Substitutions in a minibinder against an Acinetobacter lipoprotein

The binder covered a largely helical surface on a lipoprotein from an unclassified Acinetobacter. Aromatic and aliphatic side chains lay there among polar and charged ones, next to a loop bearing a lysine and a tyrosine. The binder was a helical protein of 75 residues. All structures were computed, and the effect of each substitution was judged from the predicted interface, with nothing measured.

Target sequence, possibly a single domain: MKINIFIPVVMILSILGCQKETDNIYSTLEFNHVNKKILDYLNVLDSVYSAKEEKVKILCTSYPYLYRYEYIPALLKVVPDKYNKENLLNELDFTMQYYQDKLRIDCHHLIVNKAITS

Starting binder sequence: SLEEAKEKFREISKEYKSMDGEEVNKALEELLESIPLEELEEFGESIIEETENVEILAIFTIVYDRVKRKKMKKQ

Folding the sequences together gives this model.
Amino acid sequence: MKINIFIPVVMILSILGCQKETDNIYSTLEFNHVNKKILDYLNVLDSVYSAKEEKVKILCTSYPYLYRYEYIPALLKVVPDKYNKENLLNELDFTMQYYQDKLRIDCHHLIVNKAITS
Amino acid sequence: SLEEAKEKFREISKEYKSMDGEEVNKALEELLESIPLEELEEFGESIIEETENVEILAIFTIVYDRVKRKKMKKQ
């Protein structure tokens, strides 16, 4: 069974004339998607109803990974003339320090502390 | 007031392309610092909901998060 080769070729040719506009649309969708994930994580960290174990996983693993590997690249596609990676890593450091202090979570020693208390 | 703050944000939104990153961050930071913490979340939600320009929204979100946490830390 042959996949419709004509349609993929036509789509590629049409996109060549509108590559810039299509890239802007994808960059906007990518940023909005990742930004929503960031806000969702921060809402969990701010909630008094969320379990500390969940907050530890988000703060020490999920959030910094999402920030470094998805949020920074998405943001730099949208506003490359306003920020660089160093600026954004400084923002991440500020946020990480804020929540580690507020929640009394030490992400650097989490594995060691867990092993000792087991 | 929130109406005055929204007007100032619209002015920044018109001019940000002529600013470098430090200039636009400073302008937004000064605006957000002038808003009391108890009103800041309402203002932020309004801007996020009403702003279609993803570039200025991205910059606003970064500065908003930083200023909000700075204000919460002082409490």

The binder's fourth helix ran from target T28 and F31, past V78, V79 and Y83, to F94, Y98 and Y99. Its first two helices and the loop between them met target K82 and Y83. Each step was made on, and compared with, the best design so far, called the template. All substitutions were in the binder.

Step 1 introduced A58G+R69M, and predicted affinity fell sharply. In the template's fourth helix, A58 rested on target F31, while R69 lay along target F94, Y98 and Y99 and hydrogen-bonded to Y99. The variant could not be placed reliably on the target. Glycine removes a methyl group and loosens helices, and methionine lacks arginine's hydrogen-bond donors, so either could have been responsible.

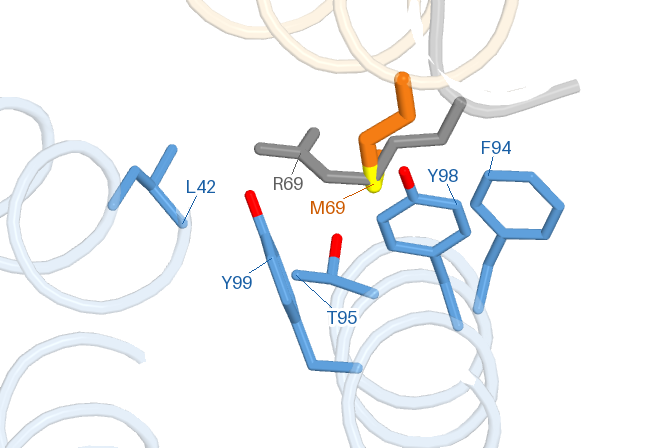
R69M beside target F94, Y98 and Y99, with the old side chain gray, the new one orange and target residues blue. Each close-up shows one of several predicted models, with close polar atoms joined by dashes; the text counts only contacts that most of the models share.

With V24I+R66L in step 2, computed binding went far down. V24, in the second helix, only grazed target K82, but R66, in the fourth, lay against target F94 and formed a salt bridge with E91. No dependable complex emerged. Leucine cannot pair with a carboxylate, which made R66L the likelier cause, although it was not tested alone.

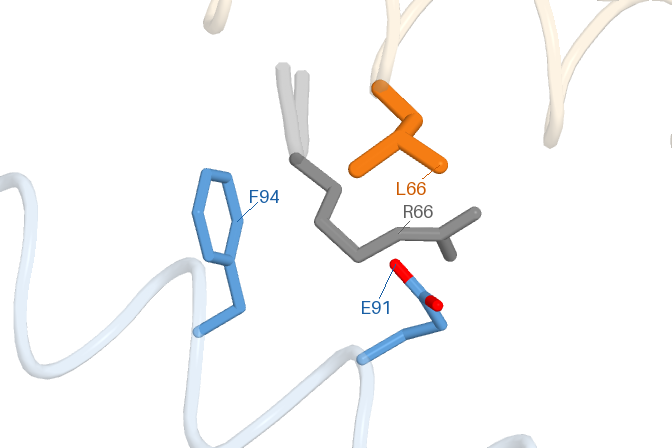
R66L with target E91 and F94.

Step 3, K17M+K70E, was expected to hurt badly. K17 in the first helix hardly reached target K82, and K70 in the fourth leaned on target F94. The variant's position was left uncertain. Glutamate has a shorter hydrocarbon stem to lay on a ring, and the pair also made the binder more negative, which may have suited the region around target E91 poorly.

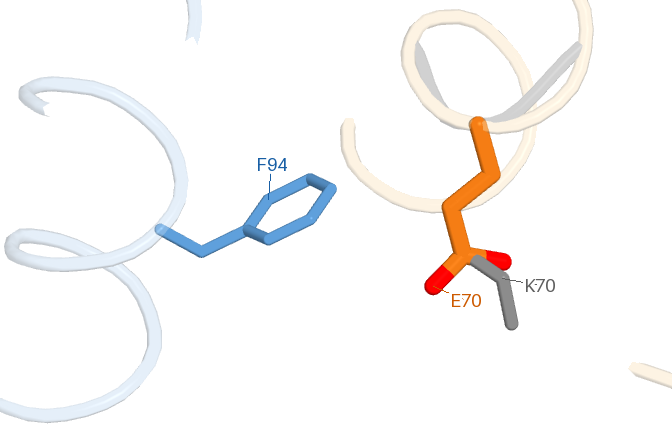
K70E near target F94, with the variant laid onto the earlier design's pose.

G21L+R69L followed in step 4 and brought a large fall in predicted affinity. G21, in the second helix, had skimmed target D81 and K82, and L21 now pressed on K82. L69 touched target F94, T95 and Y98 but lacked the bond to Y99. The binder shifted, gaining a salt bridge from E55 to target K82 and nonpolar contacts through L57 and A58. However, Y16, M19 and N25 lost their hydrogen bonds to the target loop, and the gains apparently did not compensate.

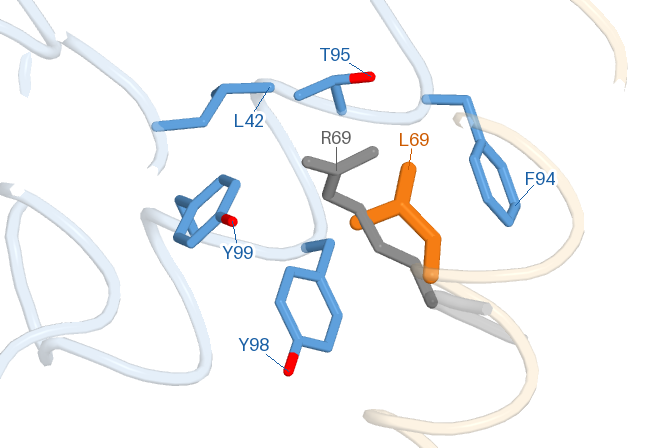
R69L among target F94, T95, Y98 and Y99.

In step 5, G21E+I59Q sent computed binding steeply down. I59, in the fourth helix, had nestled against target V79, K82 and Y83, and the variant had no trustworthy placement. Glutamine may have been too polar for that recess, or glutamate at 21 may have crowded the target loop and repelled its D81.

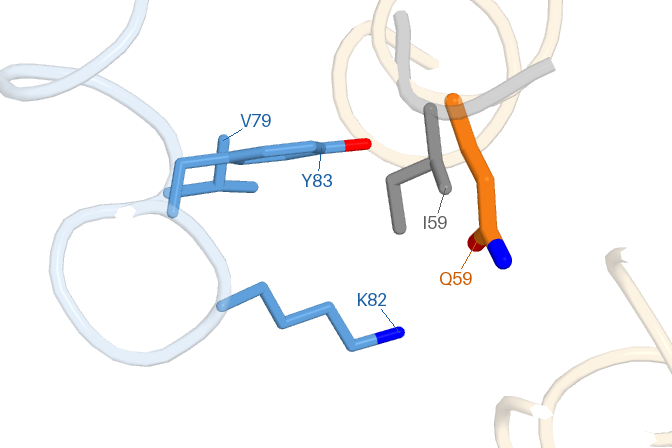
I59Q with target V79, K82 and Y83.

Step 6 tried V63W+M72H, and predicted affinity dropped a long way. Both positions were in the fourth helix, at the margins of the interface, with V63 just reaching target Y83 and M72 brushing Y98 and K102. The prediction gave no clear binding arrangement. Tryptophan may have been too bulky, but such light contacts did little to explain the loss.

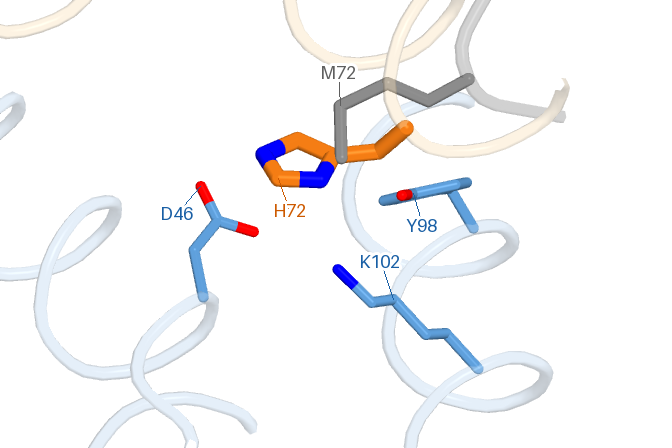
M72H with target D46, Y98 and K102.

For M19E+N25K, in step 7, computed binding went down heavily. M19, in a binder loop, had bonded through its backbone to target K82. N25, in the second helix, had both touched and hydrogen-bonded to target Y83. The variant found no reliable position, perhaps because changing both residues disturbed the binder's hold on the target loop.

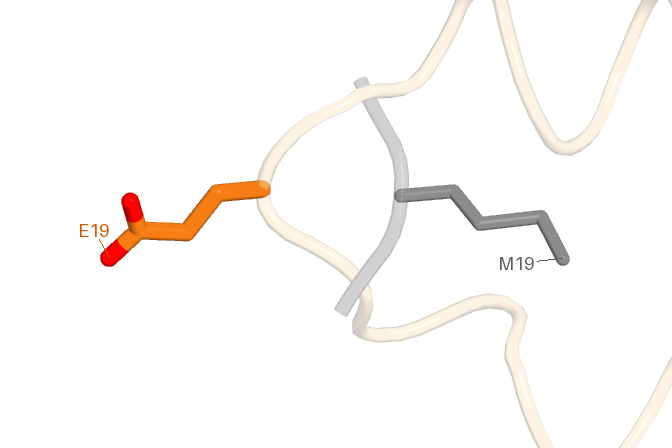
M19E, with the variant laid onto the earlier design's pose and no target residue near enough to draw.

Step 8 made I48Y, and predicted affinity stayed about level. Neither isoleucine nor tyrosine at this third-helix position kept up a contact with the target, so the ring seemingly had nothing to add. The template remained the starting design.

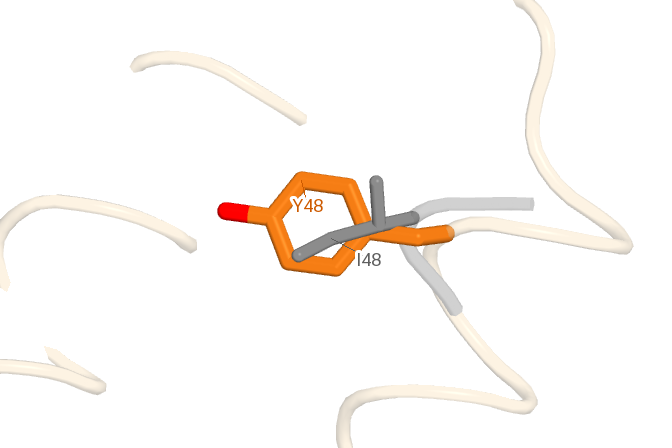
I48Y, with no target residue near enough to draw.

The M19V+A58H pair of step 9 was expected to hurt considerably. The template had M19's backbone bond to target K82 and A58's methyl group against target F31, whereas the variant could not be positioned with confidence. Histidine might not have fitted the space alanine occupied, and a branched valine could have reshaped the binder loop.

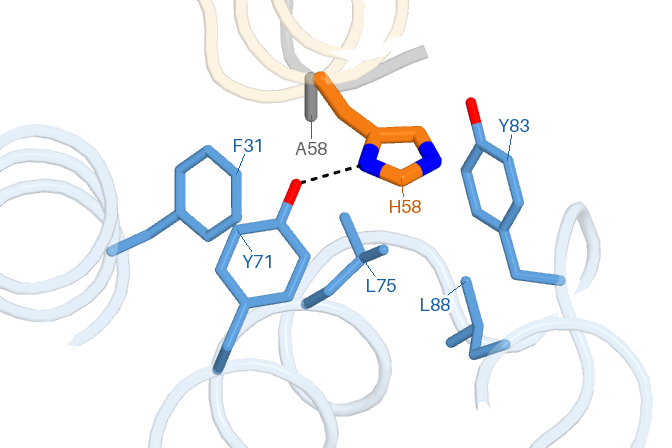
A58H among target F31, Y71, L75, Y83 and L88.

Step 10 tested R69H alone, and predicted affinity fell steeply. With arginine's contacts to target F94, Y98 and Y99 at stake, no credible complex was found. This lone substitution suggested that the site needed a long side chain with a charged, hydrogen-bonding tip. Histidine is short and mostly neutral, and the methionine and leucine tried earlier had no such tip either.

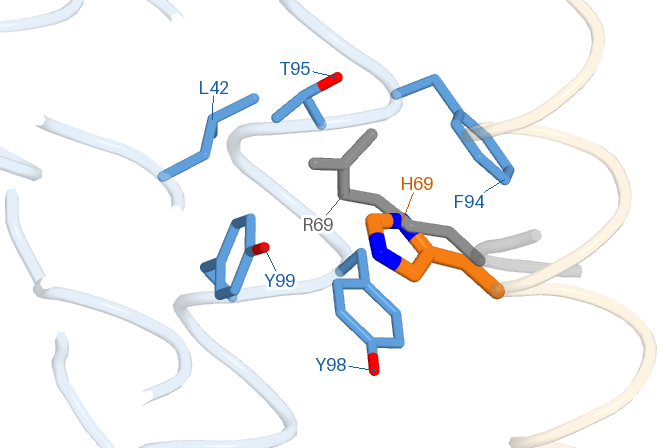
R69H beside target F94, Y98 and Y99.

After N25H in step 11, computed binding was far lower. H25 still hydrogen-bonded to target Y83 but no longer sat snugly against it, and at the other end of the interface binder R69 came away from target F94. The hydrogen bond alone was apparently not enough, and the rigid ring may have altered how the binder settled.

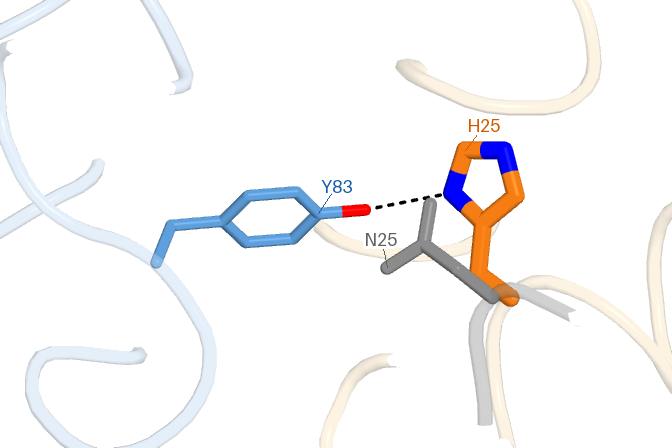
N25H with target Y83.

Step 12 combined Y16F+I59V, and predicted affinity rose. F16, in the first helix, kept the backbone bond to target K82 and also lay against that residue. V59 retained isoleucine's partners, target V79, K82 and Y83. Phenylalanine may have suited the lysine's hydrocarbon stem, while valine, unlike glutamine, kept the recess nonpolar. Their shares in the gain were not separated, and both entered the template.

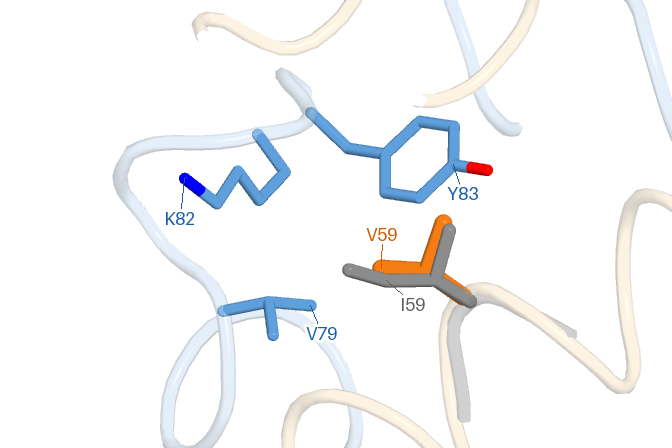
I59V with target V79, K82 and Y83.

E55R+V63I, in step 13, took computed binding well down. E55, early in the fourth helix, had rested on target V78 and V79, while V63 was only just within reach of target Y83. The variant's placement was unreliable. Arginine reversed a charge near target K82 and may have been repelled, though extra bulk at 63 could also have mattered.

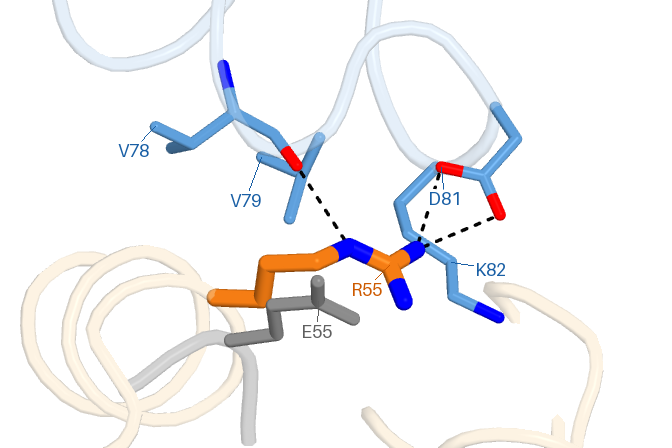
E55R near target V78, V79, D81 and K82.

Step 14 made I62P, which was expected to help. I62, in the middle of the fourth helix, had touched target L75, Y83 and E91, and proline kept only Y83. Elsewhere, binder L57 reached target F31, A58 reached V79, and the backbone of V59 bonded to Y83. Proline usually disrupts helices, but here its compact ring or a slight bend may have let the preceding residues sit closer. It was carried into the template.

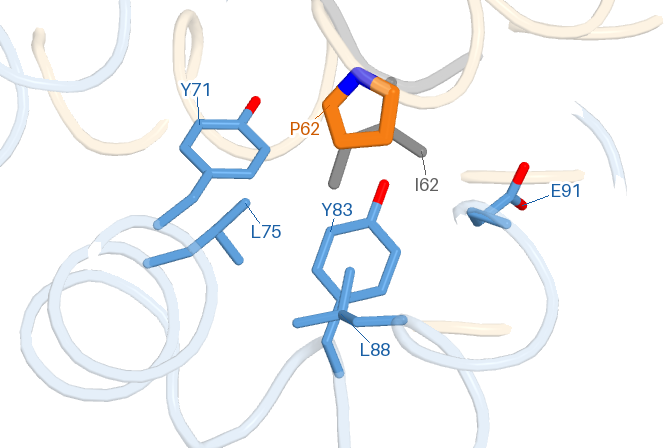
I62P among target Y71, L75, Y83, L88 and E91.

With M19I+V54A in step 15, predicted affinity fell markedly. I19 preserved the backbone bond to target K82, although binder F16 stopped lying against that lysine. V54, near the start of the fourth helix, had spanned target T28, F31 and V78, but alanine reached only T28, and binder L57 lost F31 as well. The loss of nonpolar contact at this end was a plausible cause, with a contribution from M19I not excluded.

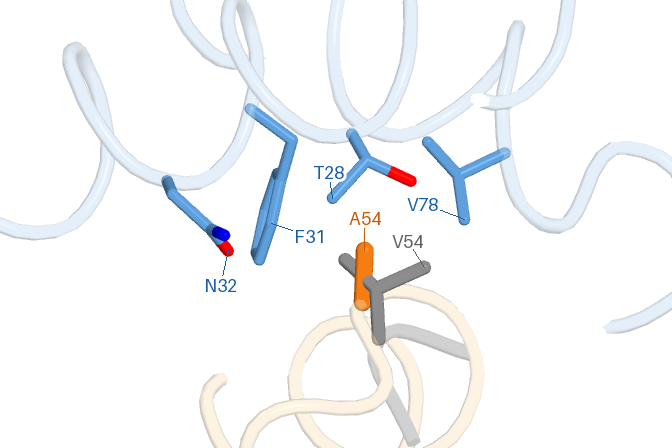
V54A with target T28, F31, N32 and V78.

Step 16 brought V54Q+P62M, and computed binding went down sharply. Q54, like alanine, touched only target T28. M62 extended to target Y71, L88 and E91 in addition to Y83, yet the contacts that binder L57, A58 and V59 had gained with proline all vanished. The longer side chain may have propped the helix away from the target, while glutamine probably replaced valine poorly against target F31 and V78.

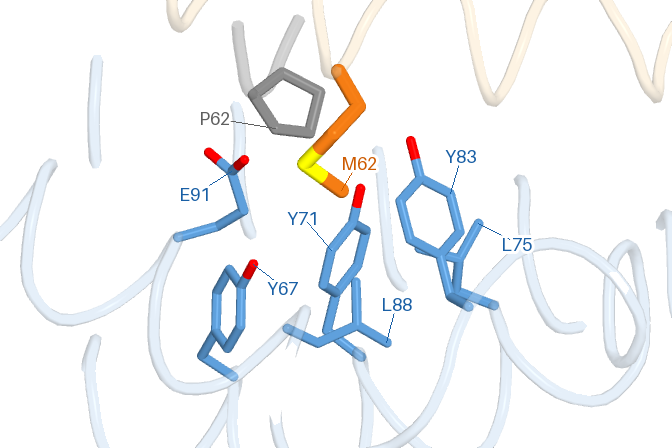
P62M among target Y71, Y83, L88 and E91.

N25R+D65N came in step 17, and computed binding went up. In the template, N25 now merely rested on target Y83. Arginine kept that contact, as histidine had not, and added a hydrogen bond to the backbone of target K82. In the fourth helix, D65 had grazed target L39 and L42, and neutral N65 settled against L42, perhaps because an amide is easier to bury than a carboxylate. Binder M72 lost contact with target Y98. Both substitutions joined the template, with the credit undivided.

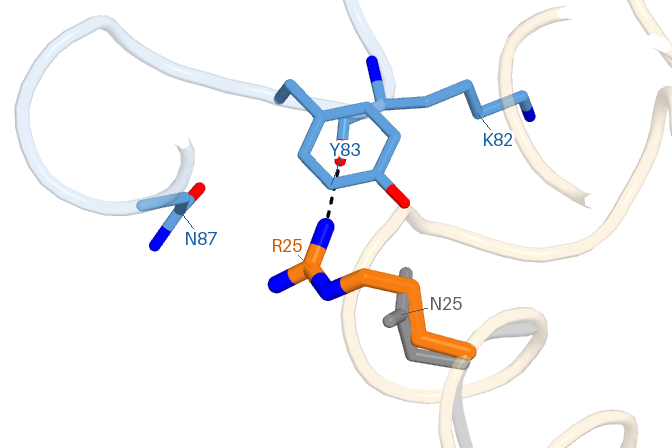
N25R with target K82, Y83 and N87.

Step 18, G21W+R25M, produced a large drop in predicted affinity. W21 lay on target K82 and Y83, where glycine had hardly touched the loop, but M25 kept none of arginine's contacts. The backbone bonds from binder F16 and M19 to target K82 disappeared, as did F16's close fit against it, while binder K68 gained a salt bridge to target D46. Like leucine earlier, tryptophan may have wedged the binder away from the loop, although R25M could also have loosened it.

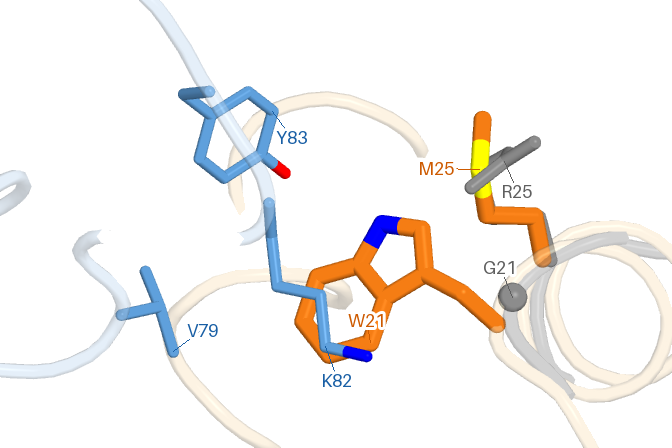
G21W+R25M with target V79, K82 and Y83, with the old binder laid onto the new pose.

Step 19 made V24I+K68E, and predicted affinity fell. V24 had brushed target K82, and K68, in the fourth helix, had brushed target D46. Neither replacement held a lasting contact, and binder L57 left target F31. Glutamate may have been repelled by target D46, but the contacts did not settle the cause.

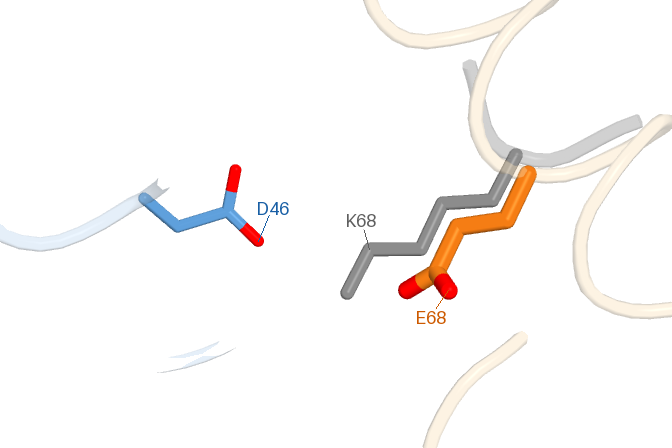
K68E with target D46.

The best design was the template from step 17, carrying Y16F+N25R+I59V+I62P+D65N. Its computed binding was far above that of the start, and its interface was predicted with confidence.

Final binder sequence: SLEEAKEKFREISKEFKSMDGEEVRKALEELLESIPLEELEEFGESIIEETENVEILAVFTPVYNRVKRKKMKKQ

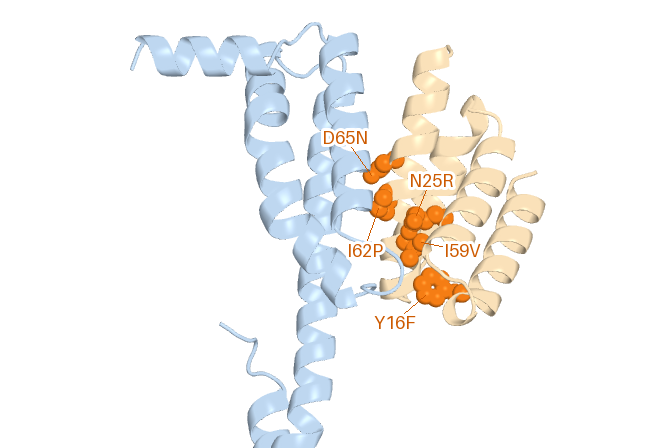
The final complex, with the target pale blue, the binder pale orange and the side chains that differ from the start as orange spheres.

Taken together, the predictions favored a binder that held the target's K82 and Y83 loop while laying its fourth helix close along the neighboring surface. At the loop, they favored backbone hydrogen bonds from binder F16 and M19, a nonpolar ring at 16, glycine at 21, and a residue at 25 able both to lie on target Y83 and to donate a hydrogen bond, as arginine did. Around target F31, V78, V79 and Y83, they favored the modest nonpolar side chains of binder V54, L57, A58, V59 and P62.

Farther along the helix, binder T61 hydrogen-bonded to target N35, and neutral N65 lay against target L42. Long, positive side chains were favored beyond them, with binder R66 pairing with target E91 and K70 resting on F94. Binder R69 lay on target L42, F94 and Y98, bonded to Y99 and formed a salt bridge with D46.

The clearest substitutions to avoid, on these predictions, were histidine at 25 or 69, each tested alone. Paired substitutions also argued, less directly, against any larger residue at 21, replacing M19, shrinking V54, polar side chains at 54 or 59, glycine or histidine at 58, and arginine at 55. The same held for added bulk at 62 or 63 and for giving up the positive charges at 66, 68 and 70.